Side-chain replacements in a nanobody modelled against a Spirosoma response regulator

The starting design is a 116-residue nanobody with this sequence: QVQLVESGGGLVRTGGSLRLSCAASGSTSSHKLFKWYRQAPGLQREWIATILSRRLAFYASSVEGRFTGSRENEETVYLYLNNLEPEDTAVYYCEVIDPKENKNYWGQGTQVTVSS

Its target is a LytR/AlgR family response regulator transcription factor from Spirosoma, or possibly one domain of it: MQNVFSSSKGKQVRIDPQRVLYMTGDANYCYLHLLDGSVLLMARTLKWYSQRWPHFLRVHKQVLVNPTYARKFTLAPSLRLPSYLIMSNQARVPISRRRLSLVRHQLNDLPYTVVRREELEVAELVG

A model of the two together, with the target as the first chain:
Amino acid sequence: MQNVFSSSKGKQVRIDPQRVLYMTGDANYCYLHLLDGSVLLMARTLKWYSQRWPHFLRVHKQVLVNPTYARKFTLAPSLRLPSYLIMSNQARVPISRRRLSLVRHQLNDLPYTVVRREELEVAELVG
Amino acid sequence: QVQLVESGGGLVRTGGSLRLSCAASGSTSSHKLFKWYRQAPGLQREWIATILSRRLAFYASSVEGRFTGSRENEETVYLYLNNLEPEDTAVYYCEVIDPKENKNYWGQGTQVTVSS
């Protein structure tokens, strides 16, 4: 039952966290964005999922990402511009300023992440 | 029945800007998500943006901050296309996802043509 959850319709669904690219919050619900582009609306908050799937990274007040699919980390050239995490589907996911230092640390500590500092710096210089 | 109407496409010179709109009528669902795609001739449809709320949207890296989405209300979103280049020439499609009703809807598309 570890990956069985109530959907927005109250039906139980089996969710493999490895199918989830990232999650976004909507008040008392969250959206699971799957690798195939489909979206599930779940009757749980991002906080509830972050406790259940602690390997997901909170990059924004409304966003958890699956670090397995993180590819690049683009540092902002100035304090007035956002930093981004580039996902395997090429999505540019914003990282909130207050979370930036923690997210960088968390990505560096993950033994299976493919995101590298050199790639992040090159992407920033091109942008 | 939900109906989607994209509009705002047209012919524009390189470096120009356009505002696309997507209006979803016939639904009162409050949990809809809007996605933007484009398809150039002979190519596969490419996802370019997901509009999550008035203040949160995700974009494909291929548009590199040149495109900005916004959500006007529960039924209408915009996509601002800036610094357009000839490779942005495509038919642009809006998809509305209603995960509460487990339904997806597509519009007929709006043509964007960027001339040199």

All structures and binding effects described here are computed, not measured. Numbering runs sequentially along each chain and follows no antibody scheme.

The nanobody lies mainly across the target's strands. Its CDR1 and CDR3 loops cover target Tyr31, Val39 and Leu41, while CDR2 rests against target Tyr22, Thr24 and Val63. Binder Tyr59 and Ser61 form main-chain hydrogen bonds with target Arg92 and Gln90, respectively. Each trial modifies the baseline, meaning the best design so far.

1. Together, H31W, K35L, I97W and N102E appear to impair predicted binding severely. In the baseline, binder His31 hydrogen-bonds to target Asp26, Lys35 bonds to the backbone of target Gly37, and Ile97 rests on target Val39. The variant has no reliable pose. Leucine cannot make lysine's side-chain bond and the tryptophans may crowd the surface, but these effects cannot be separated.

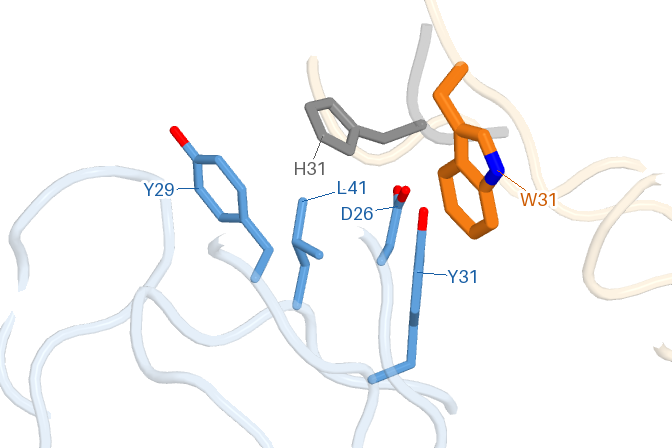
H31W laid onto the baseline pose near target Asp26, Tyr29, Tyr31 and Leu41, with the old side chain gray, the new one orange and target residues blue. The close-ups each come from a single predicted structure, whose polar contacts are dashed; some don't hold up in repeat predictions, and the text doesn't count them.

2. The pair L33F and F58Y comes next, and modelled binding worsens greatly. Binder Leu33 originally contacts target Tyr31 and Val39, while Phe58 sits among target Tyr22, Thr24, Val63, Val93 and Pro94. No dependable pose remains. A larger side chain at 33, or a hydroxyl in the largely nonpolar surroundings of 58, could be responsible.

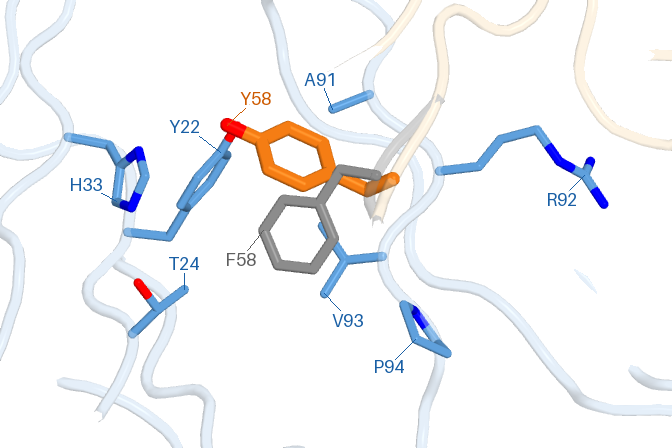
F58Y laid onto the baseline pose near target Tyr22, Thr24, Val93 and Pro94.

3. The variant carrying L33I, K35S, Y59F and I97P falls far below the baseline in predicted binding. Its placement is uncertain. The replacements alter both aliphatic residues resting on target Val39 and shorten the side chain that reaches target Gly37. Proline may also distort the binder's backbone, whereas Y59F could in principle keep the main-chain bond to target Arg92.

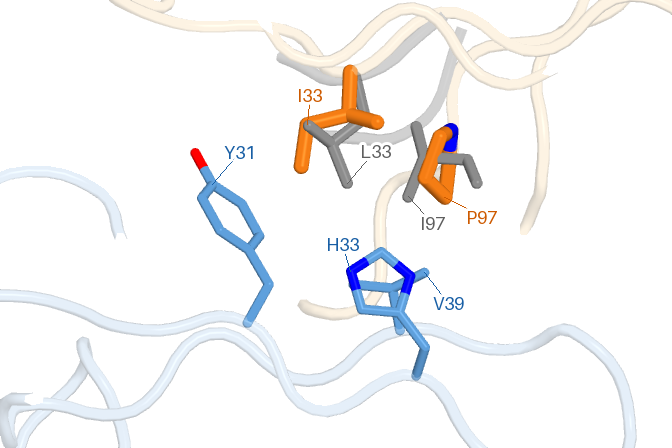
L33I and I97P laid onto the baseline pose beside target Tyr31, His33 and Val39.

4. With L52S alone, computed binding strength shrinks sharply. Binder Leu52 lies against target Thr24, and the serine variant finds no convincing pose. Serine is short and polar, so the result suggests that nonpolar bulk matters here, modest though the original contact looks.

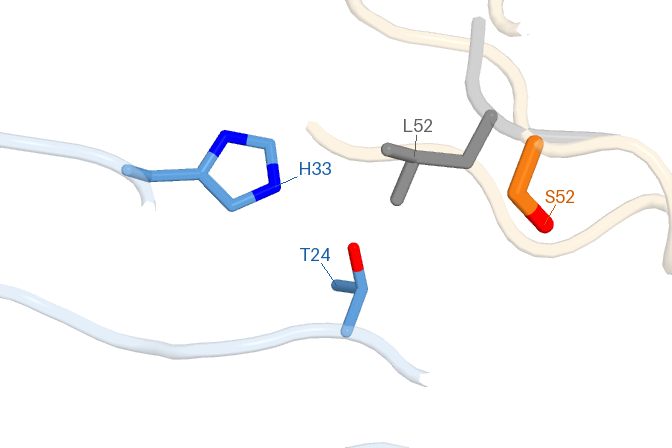
L52S beside target Thr24 and His33.

5. Against the baseline, K32V and K100L are predicted to make a better binder. Binder Lys100 only grazes target Ser8, Lys9 and Leu41, whereas leucine settles against Ser8 and Leu41. Added packing and the removal of a positive charge near target Lys9 plausibly outweigh the loss of binder His31's bond to target Asp26. Position 32 makes no steady contact in either form, although it could act indirectly. Both replacements are carried forward.

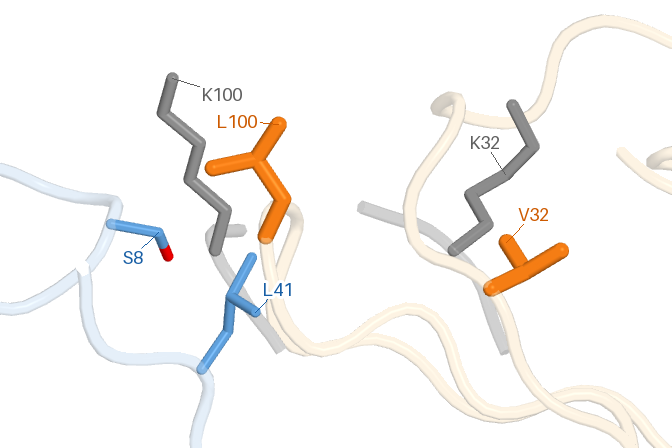
K100L and K32V, with target Ser8 and Leu41.

6. In the model, K35Q, R55H, A57I and P99T appear to weaken binding greatly. Binder positions 55 and 57 have no lasting target contact in the baseline, but Lys35 bonds to target Gly37 and Pro99 lies on target Tyr31, Val39 and Leu41. Disturbing those two residues is the likelier cause, though there is no trustworthy pose to confirm it.

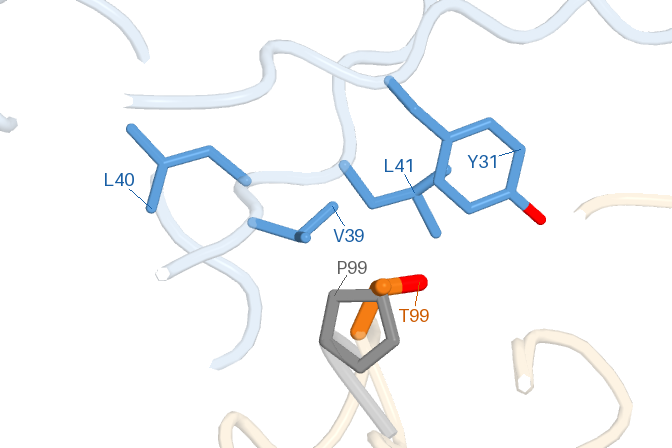
P99T laid onto the baseline pose near target Tyr31, Val39, Leu40 and Leu41.

7. The variant with F58L and P99F roughly parallels the baseline in predicted binding. The pose shifts: binder Leu58 keeps only target Tyr22, while Phe99 adds target Leu40 to proline's partners. Elsewhere, binder His31 loses its backbone bond to target Tyr31, and Ser61 and Leu100 lose packing. Gains and losses may cancel, and neither replacement is kept.

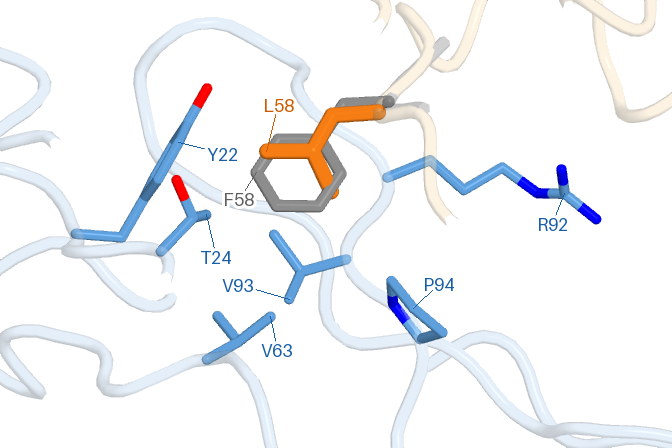
F58L with target Tyr22, Thr24, Val63, Val93 and Pro94.

8. For the R55K and P99R variant, expected binding strength drops steeply. The nanobody takes a different pose, in which Arg99 merely brushes another part of the target, including Pro67, Arg71 and Leu107. Binder position 55 still makes no steady contact. A long, charged side chain probably suits the nonpolar patch beneath Pro99 poorly.

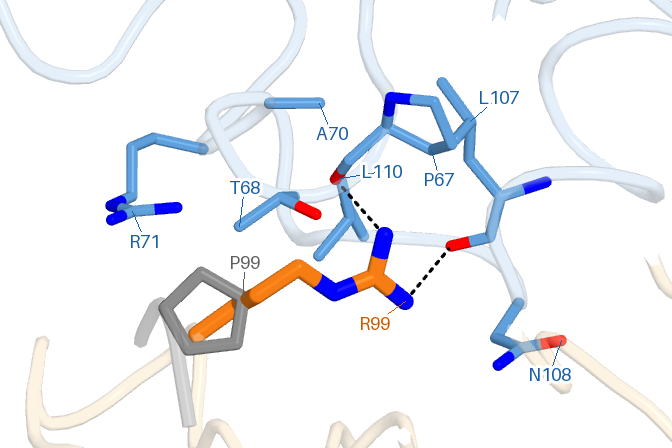
P99R near target Pro67, Arg71 and Leu107, with the baseline laid onto the variant's pose.

9. Against the baseline, P99Y is predicted to leave a far poorer binder. Proline's packing against target Tyr31, Val39 and Leu41 gives way to an undetermined pose. Size alone is an incomplete explanation, since phenylalanine is tolerated in trial 7. The hydroxyl may be hard to bury, or an aromatic ring may fit only with the shift seen alongside F58L.

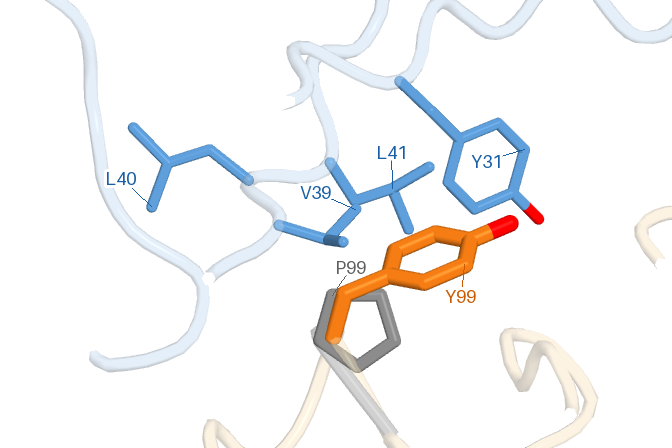
P99Y laid onto the baseline pose beside target Tyr31, Val39, Leu40 and Leu41.

10. Combining I97P with P99V appears to impair modelled binding heavily. Both original binder residues touch target Val39, and the variant cannot be placed with confidence. Because both replacements are nonpolar, the cause may be shape: moving proline from 99 to 97 changes where CDR3 is rigid.

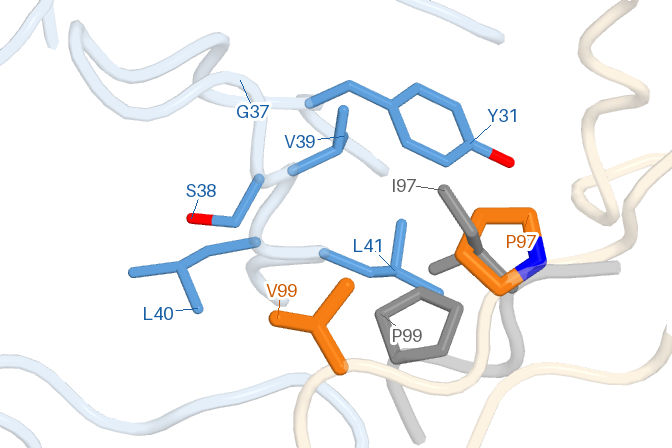
P99V and I97P with target Tyr31, Val39 and Leu41.

11. The replacements examined here are K35Y and A57Y, and predicted binding becomes much worse. No reliable pose emerges. A rigid ring at binder position 35 probably cannot reproduce lysine's bond to the target Gly37 backbone. Binder Ala57 has no steady contact, but enlarging it could also contribute.

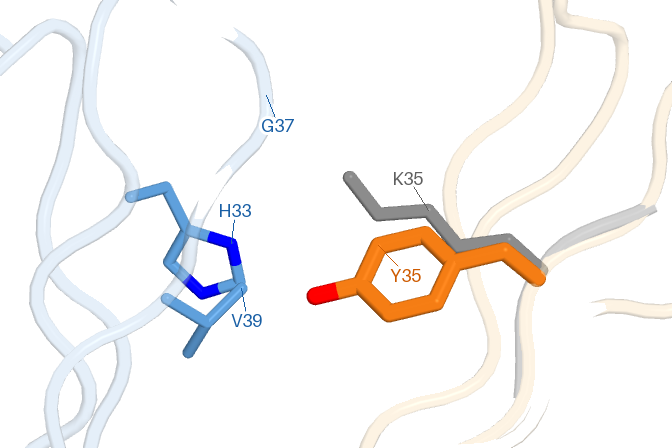
K35Y laid onto the baseline pose near target His33, Gly37 and Val39.

12. The F58I variant outperforms the baseline in computed binding. Binder Ile58 touches target Tyr22 and Ala91, giving up phenylalanine's contacts with target Thr24, Val63, Val93 and Pro94. The contacts do not explain the gain, although a compact, branched side chain may let the surfaces meet more easily. F58I joins the baseline.

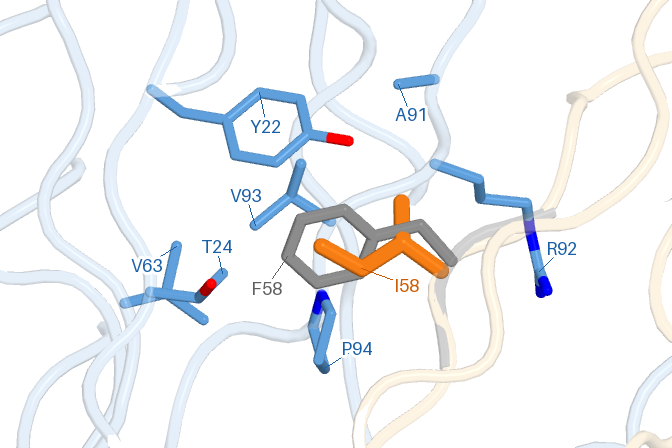
F58I among target Tyr22, Thr24, Val63, Ala91 and Val93.

13. With H31Y, L33F, L56H and L100D, predicted binding strength shrinks greatly. In the baseline, binder His31 and Leu33 engage target Tyr31, Leu56 touches target Thr24, Gln62 and Val63, and Leu100 now lies against target Lys9. The variant has no settled pose, even though aspartate could complement that lysine. L33F recurs from trial 2, which casts suspicion on it without isolating it.

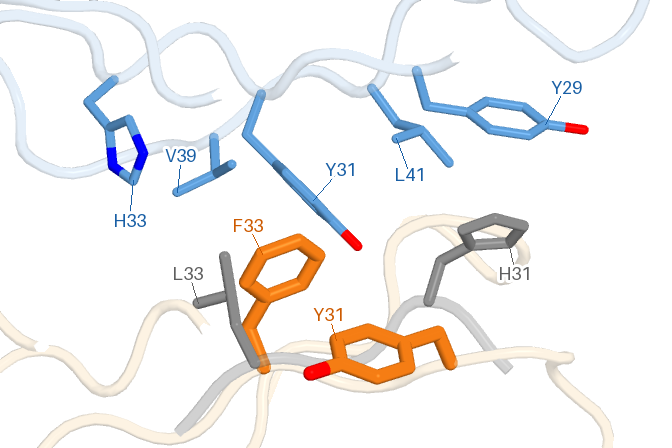
L33F and H31Y laid onto the baseline pose near target Tyr29, Tyr31, Val39 and Leu41.

14. Relative to the baseline, L33I, R55N, I58W and E101M are predicted to give a much poorer binder. Binder Ile33 keeps leucine's partners, Asn55 still skims target Gln62, and Met101 loses a faint contact with target Lys9. Trp58 leaves target Tyr22 and Ala91 for Tyr84 and Pro94, and bonds to the backbones of target Arg92 and Gly127. The pose shifts, breaking binder Lys35's bond and rearranging Tyr59's main-chain pairing. The large ring may win its contacts by displacing the rest of the interface.

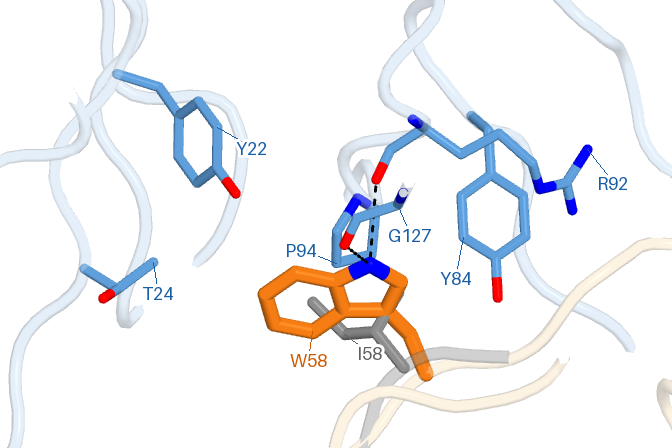
I58W near target Tyr22, Tyr84, Arg92, Pro94 and Gly127, with the baseline laid onto the variant's pose.

15. Together, L52I, S53T, I97V and L100F appear to improve predicted binding. Binder Ile52 keeps target Thr24 and adds Tyr31 and His33, Thr53 meets target Asp26, and Val97 retains target Val39. Phe100 spreads over target Ser8, Lys9 and Leu41. Binder Pro99 gains packing against target Val39 and Leu40, and Glu101 forms a salt bridge with target Lys9, although Leu56 loses target Gln62. These conservative changes seem to refine the fit, but none can be credited alone. All four are kept.

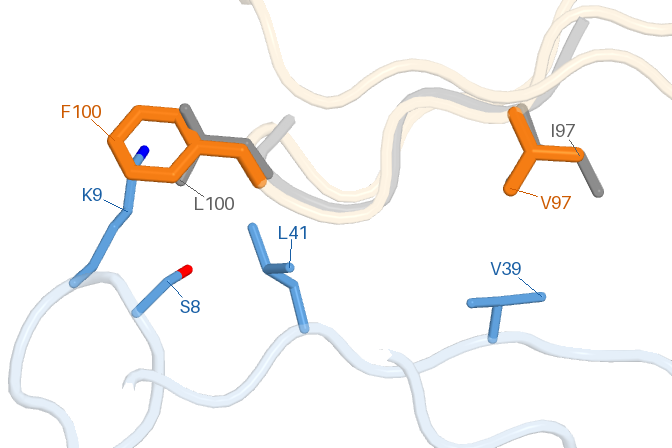
L100F and I97V with target Ser8, Lys9, Val39 and Leu41.

16. When I52S and L56Y are introduced, modelled binding worsens greatly. Binder Ser52 loses isoleucine's contacts with target Thr24, Tyr31 and His33, and Thr53 parts from target Asp26. Tyr56 hydrogen-bonds to target Thr24 and the Gly25 backbone. In agreement with trial 4, the likely cost is lost packing at 52, which the new polar bonds do not seem to repay.

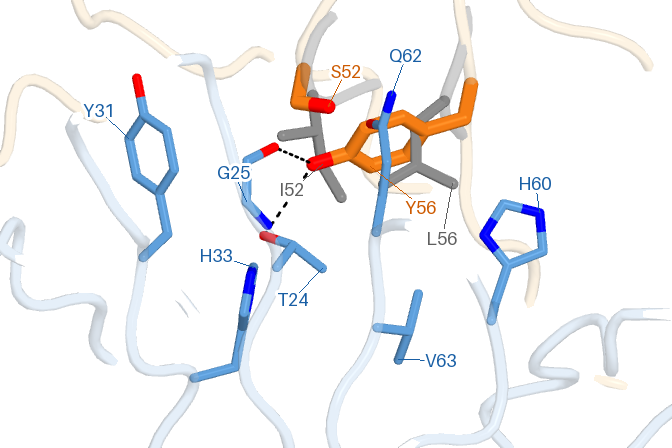
L56Y and I52S with target Thr24, Gly25, Tyr31, His33 and Val63.

The best design is that of trial 15, which is predicted to bind far better than the start and has a confidently modelled interface. It carries K32V, L52I, S53T, F58I, I97V and K100F: QVQLVESGGGLVRTGGSLRLSCAASGSTSSHVLFKWYRQAPGLQREWIATIITRRLAIYASSVEGRFTGSRENEETVYLYLNNLEPEDTAVYYCEVVDPFENKNYWGQGTQVTVSS

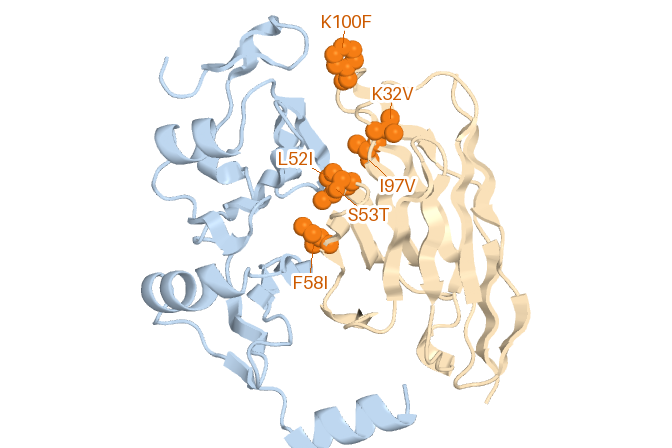
The whole final complex, with the target pale blue, the binder pale orange and side chains that differ from the start as orange spheres.

The predictions favor closely fitted nonpolar side chains across this target's strands. In CDR2 they favor isoleucine at 52, against target Thr24, Tyr31 and His33, and at 58, against target Tyr22, supported by binder Thr53 and Leu56. Around target Val39 they favor binder Leu33, valine or isoleucine at 97, and Pro99. Near target Lys9 they favor leucine or phenylalanine at 100, with Glu101 supplying an opposite charge. The hydrogen bonds of binder His31, Lys35, Tyr59 and Ser61 seem worth preserving, although none of these residues is tested alone.

The clearest choices to avoid are serine at 52 and tyrosine at 99. Combined replacements also argue, less firmly, against arginine at 99, proline at 97, aromatic rings at 33 or 35, and tyrosine or tryptophan at 31 or 58. Added bulk and extra contacts are favored only where the surrounding fit survives.